Researcher: The target is the NTP pyrophosphohydrolase MazG putative catalytic core domain-containing protein, from Archaea.
Target sequence: MVRNEREIKELKEELLKITGFIADFGTDREFNDEDVKFSTDVTDALSWVLEEISTEHFRSNAYLNIANLKKLAEKIEKRTGRKLEDYE
Starting nanobody: QVQLVESGGGLVQPGGSLRLSCVDSRSSSRKYPGNWYRQAPGKERELVAALNYYGNTNYADSVKGRFTISRDNAKNTVYLQMRDLKPEDTAVYYCNLGTFRYPYDSPWGQGTQVTVSS

Modelled complex:
């Protein structure tokens, strides 16, 4: 069971209104608040669910930085000898 | 009023380079995200390059390795550097710069014509 489209749109709109207000009128310190950053990532994911962003586009470095996650994993592999492919 | 101004297009020979610019004349809003599209005659508009909030990029397969999107926050400008241009790159190029309030609902500008002729 998943949340219906109306609920998703309502949360997205609420977040965009608040983060938009902060982006338009806030100081750099207010805009760089970690909750603003998290809320922006949430609205991007919700936009993907609503099909405003294609899956190919969302999985790219432009929205979801899988390449950097893989680089971090490679750094761990080199340091520890553990392998990501073996991790369950 | 016009919000986005594309510039830098022109006529260029195959293998040539151009740098397109996209400036938002509203000046006061922080931008999110920066995207370039193009539309050739008789075709639908297609995404060419995208630049997200964190500075990460995505490109259409047809331009990957040849085009580079970037942003100058001090000038409120997004660029598309095009290299190794081909006749199939001929199109009107549009930028789209969302705001954090309306990230995907930005109006279209006039575009800038790029023509690559042999």
């Amino acid at each position: 069971m998943v949340r219906n489209e109306r609920e998703i749109k309502e949360l997205k709109e609420e977040l965009l209104k608040i983060t938009g207000f902060i982006a338009d009128f806030g100081t750099d310190r207010e805009f760089n608040d970690e909750d603003v950053k998290f809320s922006t990532d949430v609205t991007d994911a919700l936009s993907w669910v609503l099909e405003e962003i294609s899956t190919e586009h969302f999985r790219s470095n432009a929205y979801l930085n899988i390449a950097n996650l893989k680089k971090l994993a490679e750094k761990i592999e080199k340091r520890t000898g553990r392998k990501l492919e073996d991790y369950e | 009023q016009v919000q986005l101004v594309e510039s830098g297009g022109g006529l260029v020979q195959p293998g040539g380079s151009l740098r397109l610019s996209c400036v938002d004349s509203r000046s006061s809003s922080r931008k999110y995200p920066g995207n370039w599209y193009r539309q050739a005659p008789g075709k639908e508009r297609e995404l060419v390059a995208a630049l997200n909030y964190y500075g990460n990029t995505n490109y259409a397969d047809s331009v990957k390795g040849r085009f580079t999107i970037s942003r100058d926050n001090a000038k409120n400008t997004v660029y598309l550097q095009m290299r190794d241009l081909k006749p199939e790159d001929t199109a009107v190029y549009y930028c789209n710069l969302g705001t954090f309030r309306y990230p995907y609902d930005s109006p279209w500008g006039q575009g800038t014509q790029v023509t690559v002729s042999s």
The structures and all the binding outcomes discussed here were computed by a structure prediction model that scores the interface; none was measured.

Researcher: I'm numbering residues sequentially along each chain. The first step makes one mutation in the nanobody's CDR3, Arg101Ser. How does it compare with the parent, here the starting design?

Modeller: It is predicted to bind worse, so the parent stays. Arg101 forms a salt bridge with the target's Glu13 and packs against its Lys17. With serine, the model finds no placement it trusts. A likely reason is that serine is short and uncharged, so it cannot replace the charge pairing with Glu13.

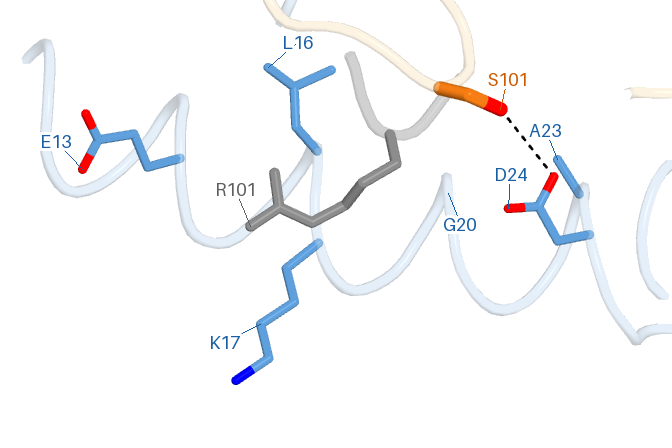
Close-up of Arg101Ser, with the old side chain gray, the new one orange and the target's residues, including Glu13 and Lys17, in blue. Only one of the repeated predictions is pictured each time, with dashes for its possible hydrogen bonds; the text follows the consensus of the predictions, so the two can differ.

Researcher: The next step pairs Arg30Ser in CDR1 with Tyr104His in CDR3. What happens?

Modeller: Predicted affinity falls, and the parent is kept. Arg30 hydrogen-bonds to the target's backbone at Ala23 and Gly26, forms a salt bridge with Asp28 and packs on Phe31. Tyr104 hydrogen-bonds to target Asp44 and packs on Ser47, Ile53 and Tyr63. Neither replacement is placed with confidence. Serine lacks arginine's charge and length, which probably hurts, but the two mutations came together and their shares can't be separated.

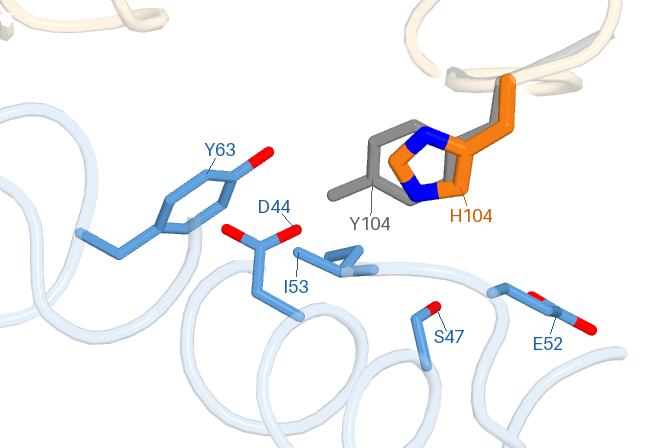
Close-up of Tyr104His, with target residues Asp44, Ser47, Glu52, Ile53 and Tyr63.

Researcher: Now four at once: Pro33Tyr in CDR1, Gly55Asp and Asn58Gly in CDR2, and Pro103Gly in CDR3. Where does that land?

Modeller: Level with the parent in the prediction, so nothing is carried forward. Tyr33 makes only slight contact with the target's Tyr63, as Pro33 did, and position 55 has no steady contact either way. Gly58 gives up most of Asn58's packing on target Ser60, and Gly103 loses Pro103's packing on Leu16. Elsewhere, Arg30 loses Asp28 and Phe31 and Tyr32 loses its hydrogen bond to Asp44, while the binder's Lys31 now packs on Ala23 and Phe31, and its Asn35 on His57. Perhaps the gains offset the losses; the contacts don't settle it.

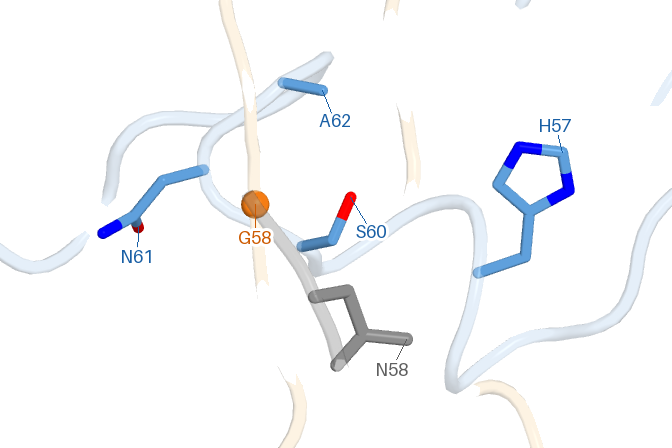
Close-up of Asn58Gly, with target residues His57, Ser60, Asn61 and Ala62.

Researcher: Back to CDR3 for the next step, with Arg101Phe/Tyr104His. Better or worse than the parent?

Modeller: This pair scores below the parent, which remains the starting design. The salt bridge from Arg101 to target Glu13 is at stake again, as are Tyr104's contacts with Asp44, Ser47, Ile53 and Tyr63. The model is unsure where either new side chain goes. Phenylalanine is large but uncharged, so it can't pair with Glu13, which may be part of the cost. How much histidine adds is unknown.

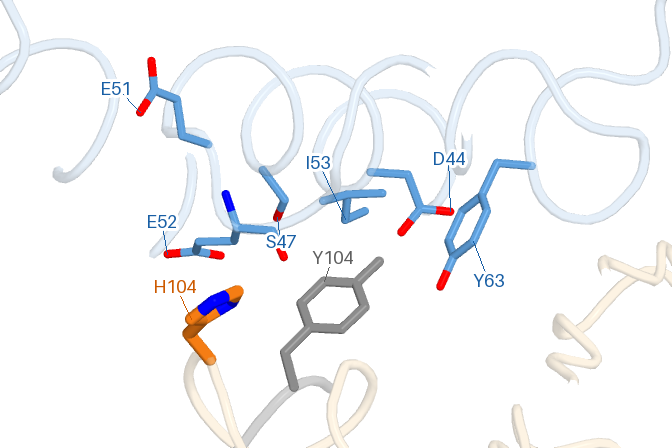
Close-up of Tyr104His laid onto the earlier design's pose, with target residues Asp44, Ser47, Glu51, Glu52, Ile53 and Tyr63.

Researcher: Position 33 in CDR1 comes up again, this time alone: Pro33Phe. What does the prediction say?

Modeller: Predicted affinity rises, and Phe33 is carried into the new parent. Pro33 only grazes the target's Tyr63, whereas Phe33 packs on His57, Ala62 and Tyr63. The larger aromatic surface plausibly explains the gain. Nearby, Ser29 picks up a hydrogen bond to target Asp24. Tyr54 trades its hydrogen bond to Asp41 for packing on Lys37, and Asn52 no longer packs on Ala62.

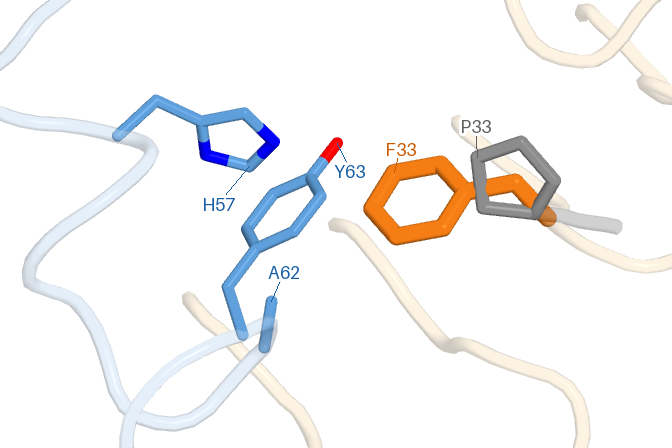
Close-up of Pro33Phe, with target residues His57, Ala62 and Tyr63.

Researcher: On that parent, the next step is a small one in CDR1, Ser29Thr. Does one extra methyl group matter?

Modeller: In the prediction it matters a lot: the mutant comes out far behind, and Ser29 stays. In the parent, Ser29 hydrogen-bonds to the target's Asp24. With threonine there, the model offers no reliable placement. Threonine also carries a hydroxyl, so chemistry alone doesn't account for so large a drop, and the contacts don't explain it.

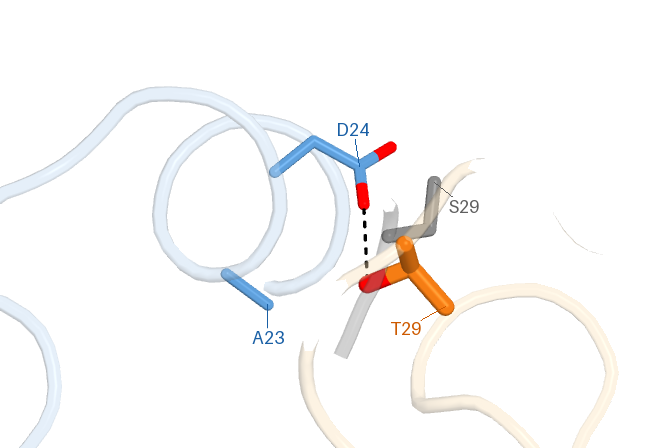
Close-up of Ser29Thr, with target residues Ala23 and Asp24.

Researcher: Tyr104 is next, mutated on its own to a smaller, aliphatic residue: Tyr104Val. How does that fare?

Modeller: Predicted affinity decreases sharply, so Tyr104 is retained. In this parent it hydrogen-bonds to the target's Asp44 and Tyr63 and packs on Ser47, Ile53 and Tyr63. Valine can't be positioned confidently. It has no aromatic ring and no hydroxyl, and the loss of ring surface is a reasonable suspect.

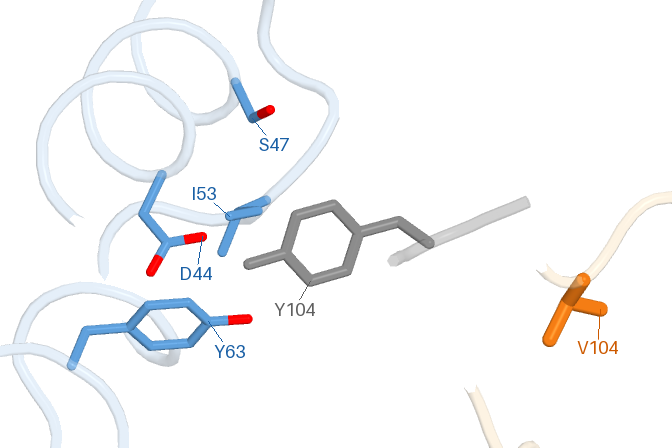
Close-up of Tyr104Val laid onto the earlier design's pose, with target residues Asp44, Ser47, Ile53 and Tyr63.

Researcher: In CDR2, the next step tests Tyr54Arg. Does a positive charge suit that spot?

Modeller: Not according to the model, which predicts worse binding; the parent is unchanged. Tyr54 packs on the target's Lys37. Arg54 instead forms a salt bridge with Asp41, but other contacts go: Tyr32 leaves Asp44, Phe33 leaves Tyr63, and Tyr53 swaps Phe31 for Thr40. Arginine and Lys37 are both positive, so that neighbor may be a poor match.

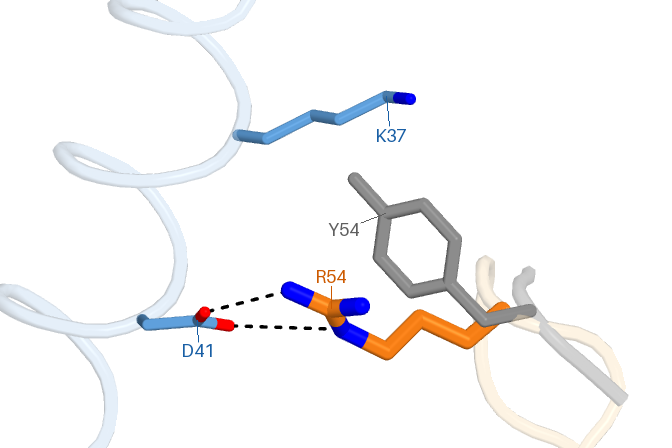
Close-up of Tyr54Arg, with target residues Lys37 and Asp41.

Researcher: Arg30 in CDR1 has so far changed only alongside another residue. What does Arg30Tyr do alone?

Modeller: It comes out far behind the parent in the prediction, and Arg30 is kept. That arginine hydrogen-bonds to the backbone of target residues Ala23 and Gly26, packs on Ala23 and Phe31, and pairs with Asp28. The model isn't confident about any position for Tyr30. Tyrosine brings bulk but no positive charge, so losing the pairing with Asp28 is a likely contributor.

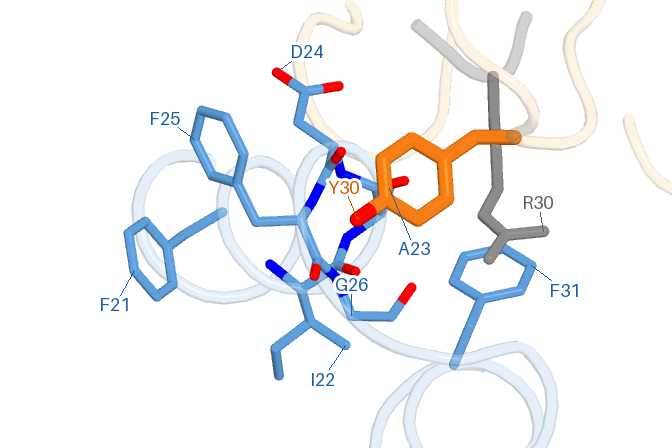
Close-up of Arg30Tyr laid onto the earlier design's pose, with target residues Phe21, Ile22, Ala23, Asp24, Phe25, Gly26 and Phe31.

Researcher: The following step combines four mutations across the three loops: Ser29Thr/Tyr54Glu/Gly98Glu/Tyr104Phe. What is the result?

Modeller: Predicted affinity increases greatly, and all four enter the new parent. Glu54 still packs on the target's Lys37 and now forms a salt bridge with it, a sensible match of opposite charges. Phe104 gives up the hydrogen bonds to Asp44 and Tyr63 and the packing on Tyr63, but stays against Ser47 and Ile53 and adds Glu52. Thr29 has only slight contact with Asp24, and position 98 has no steady contact before or after. No single mutation can be credited, though Ser29Thr alone scored far below its parent.

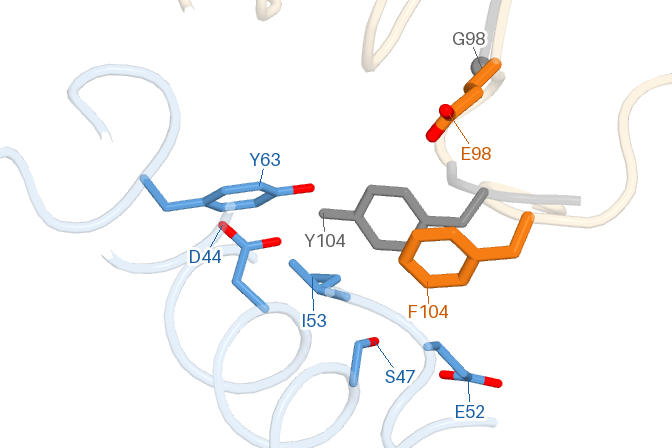
Close-up of Tyr104Phe and Gly98Glu, with target residues Asp44, Ser47, Glu52, Ile53 and Tyr63.

Researcher: CDR1 again, with Tyr32Lys/Phe33Met on the new parent. Which way does it go?

Modeller: The double mutant scores above the parent and replaces it. Tyr32 had hydrogen bonds to the target's Asp44 and Tyr63; Lys32 makes a salt bridge with Asp44, and that opposite charge may help. Met33 keeps the packing on Ala62 and Tyr63 that Phe33 had. Phe100 regains packing on Thr40, while a backbone-to-backbone hydrogen bond between Thr57 and target Ala62 disappears. The gain belongs to the pair, not to either residue alone.

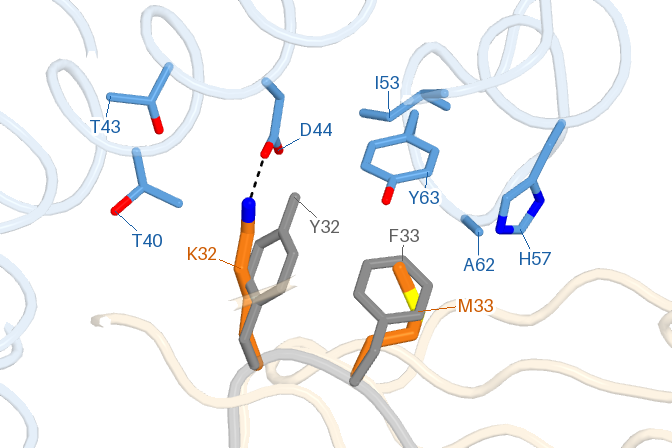
Close-up of Tyr32Lys and Phe33Met, with target residues Thr40, Thr43, Asp44, Ile53, His57, Ala62 and Tyr63.

Researcher: Next come Ser28Ile, Thr29Ser, Glu54Asp and Phe104Tyr together, two of them restoring earlier residues. Does the parent hold?

Modeller: It does; the four together are predicted to bind worse. Ser29 regains a hydrogen bond to the target's Asp24 and Tyr104 one to Asp44, yet neither rescues the design. Asp54 keeps the salt bridge with Lys37 but not the packing, perhaps because its side chain is shorter than glutamate's. Position 28 has no steady contact in either version. Leu47 loses its packing on His57, and Asn58 its hydrogen bond there. The contacts don't say which mutation costs most.

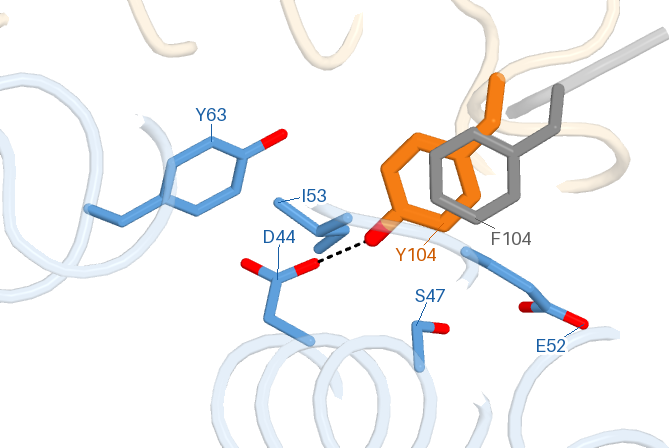
Close-up of Phe104Tyr, with target residues Asp44, Ser47, Glu52, Ile53 and Tyr63.

Researcher: A single mutation at the start of CDR2 follows, Ala50Ile. Is there use for a bigger side chain there?

Modeller: The prediction puts it behind the parent, so Ala50 stays. Alanine has only marginal contact with the target's His57. Ile50 does pack on Ala62, but Met33 loses its own packing there, and Asn58 loses both its hydrogen bond to His57 and its packing on it. The added bulk probably disturbs neighbors that were already making useful contacts.

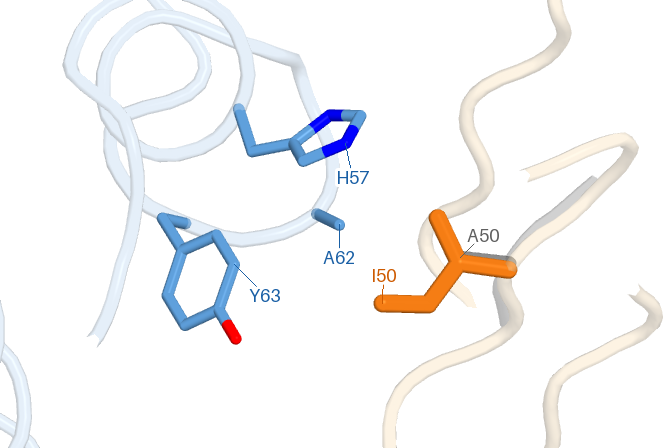
Close-up of Ala50Ile, with target residues His57, Ala62 and Tyr63.

Researcher: Another four-part step: Thr29Arg/Arg30Trp in CDR1, Asn52Met in CDR2 and Arg101Ser in CDR3. How does it score?

Modeller: Far below the parent, which is retained. The step removes both arginines that form salt bridges, Arg30 with target Asp28 and Arg101 with Glu13. It also removes Asn52, which hydrogen-bonds to the backbone of Ala62. None of the four new side chains gets a dependable position. Losing two charge pairs probably weighs heavily, although the bundle doesn't apportion the damage.

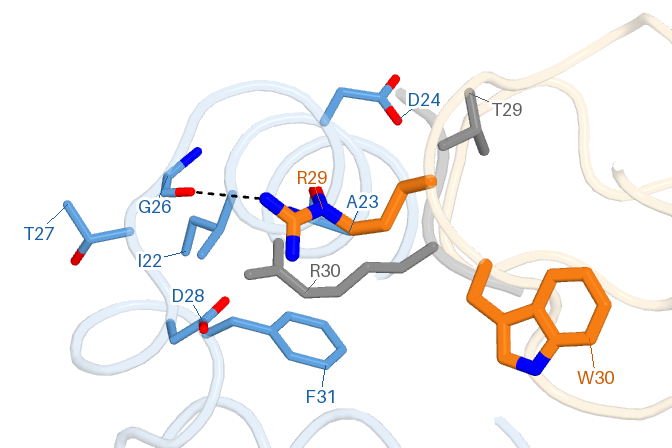
Close-up of Arg30Trp and Thr29Arg, with target residues Ile22, Ala23, Asp24, Gly26, Thr27, Asp28 and Phe31.

Researcher: Two mutations to isoleucine come next, Arg30Ile in CDR1 and Phe104Ile in CDR3. Can aliphatic side chains serve here?

Modeller: The pair is predicted to bind worse, and the parent stands. Ile30 still packs on the target's Phe31 but loses the backbone hydrogen bonds, the packing on Ala23 and the salt bridge with Asp28. Ile104 keeps Glu52 and loses Ser47 and Ile53. Thr29 gains a hydrogen bond to Asp24, which is not enough to compensate. An uncharged side chain at 30 can't pair with Asp28, a plausible part of the loss.

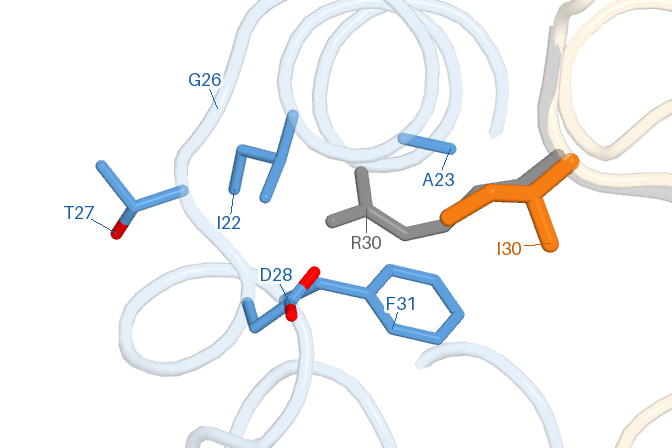
Close-up of Arg30Ile, with target residues Ile22, Ala23, Gly26, Thr27, Asp28 and Phe31.

Researcher: The next step returns two positions to tyrosine: Glu54Tyr/Phe104Tyr. What changes?

Modeller: Predicted affinity drops by a wide margin, so Glu54 and Phe104 remain. Tyr54 still packs on the target's Lys37 but has no negative charge to pair with it, which likely contributes. Tyr104 recovers a hydrogen bond to Asp44 and loses contact with Glu52. Asn56 also stops packing on Asn61, and Asn58 on His57. Restoring both tyrosines is costly in the model; the share of each is open.

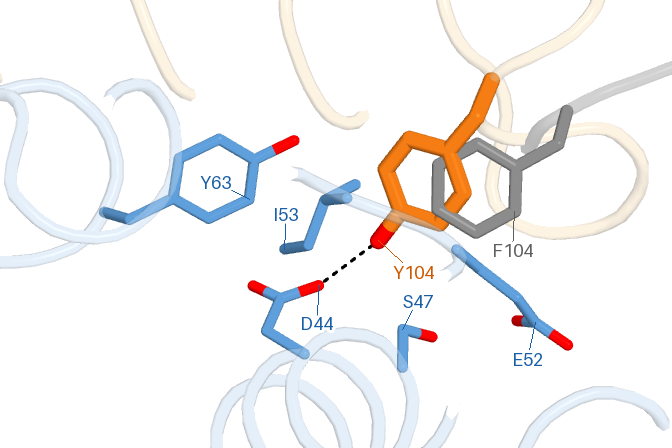
Close-up of Phe104Tyr, with target residues Asp44, Ser47, Glu52, Ile53 and Tyr63.

Researcher: Staying in CDR2, what about Tyr53Phe with Asn56Leu?

Modeller: The double mutant comes out far behind in the prediction, and the parent is unchanged. Tyr53 packs on the target's Phe31 and Thr40, and Asn56 on Asn61. Neither new residue is modelled with confidence. Leucine is a nonpolar partner for the polar Asn61, which may count against it, but the contacts don't separate the two effects.

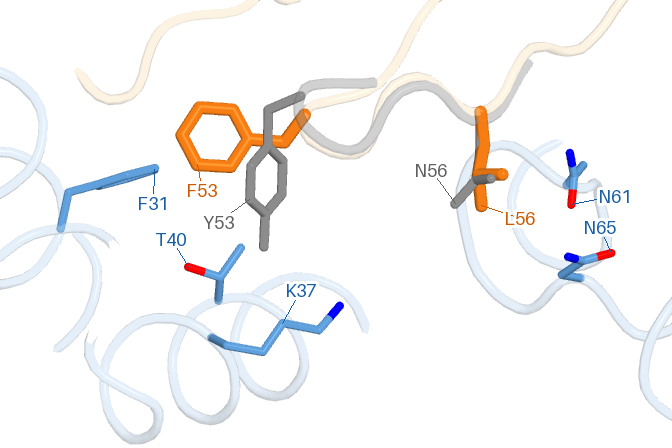
Close-up of Tyr53Phe and Asn56Leu laid onto the earlier design's pose, with target residues Phe31, Lys37, Thr40, Asn61 and Asn65.

Researcher: This step has four mutations: Arg30Glu, Asn56Gln, Thr57Glu and Arg101Leu. Where does it fall?

Modeller: Well below the parent; predicted affinity falls steeply. Glu30 would put a negative charge near the target's Asp28, where Arg30 had a salt bridge, and Leu101 can't pair with Glu13. Those charge changes probably matter most. Asn56 had packed on Asn61, and Thr57 only skimmed Asn61 and Ala62. The model gives no trustworthy position for any of the four replacements.

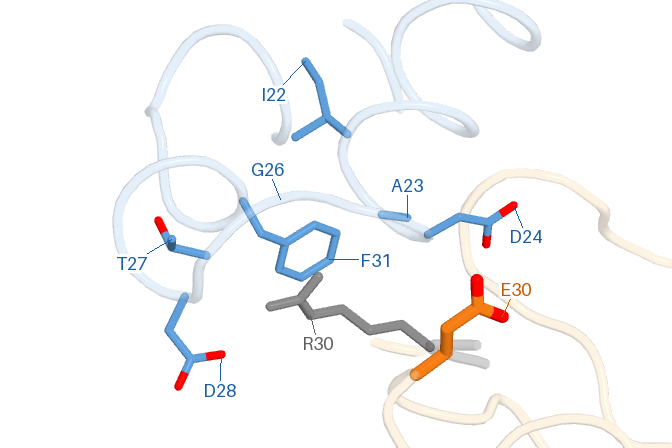
Close-up of Arg30Glu laid onto the earlier design's pose, with target residues Ile22, Ala23, Asp24, Gly26, Thr27, Asp28 and Phe31.

Researcher: That was the last step. Which design is best overall?

Modeller: The parent set by Tyr32Lys/Phe33Met, predicted to bind far better than the start. Relative to the starting design it carries Ser29Thr, Tyr32Lys, Pro33Met, Tyr54Glu, Gly98Glu and Tyr104Phe.
Final nanobody: QVQLVESGGGLVQPGGSLRLSCVDSRSSTRKKMGNWYRQAPGKERELVAALNYEGNTNYADSVKGRFTISRDNAKNTVYLQMRDLKPEDTAVYYCNLETFRYPFDSPWGQGTQVTVSS

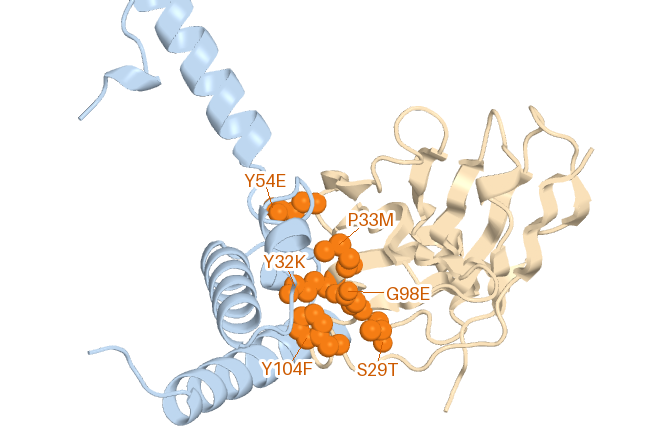
The whole final complex, with the target pale blue, the binder pale orange and the side chains that differ from the start shown as orange spheres.

Researcher: So what does this target want from a binder?

Modeller: The predictions favor charges that complement the target's. Position 30 wants arginine, near target Asp28 and the backbone of Ala23 and Gly26: every step that replaced it fell behind, including tyrosine alone. Position 101 also favors arginine, facing Glu13; serine alone was worse, and phenylalanine and leucine appeared only in losing combinations. Lysine at 32 can pair with Asp44, and glutamate at 54 with Lys37, though both arrived in combinations.

Researcher: And the less polar positions?

Modeller: Position 33 favors a side chain that packs on Ala62 and Tyr63. Phenylalanine gained on its own, and methionine kept that packing in a pair that gained. Position 104 favors a large aromatic: valine alone was far worse, and histidine and isoleucine appeared only in losing pairs. Phenylalanine is in the best design, and both steps that restored tyrosine fell behind, but always with other mutations. Phe100 supports the same surface, packing on Ala23, Phe31 and Thr40, but was never varied.

Researcher: What should a designer avoid?

Modeller: The predictions advise against losing the charge at 30 or 101, putting arginine at 54, or adding bulk at 50. Tyr53 and Asn56 are best left alone until each is tested singly. Threonine at 29 needs caution: it was far worse alone, yet it sits in the best design, so its effect seems to depend on its surroundings.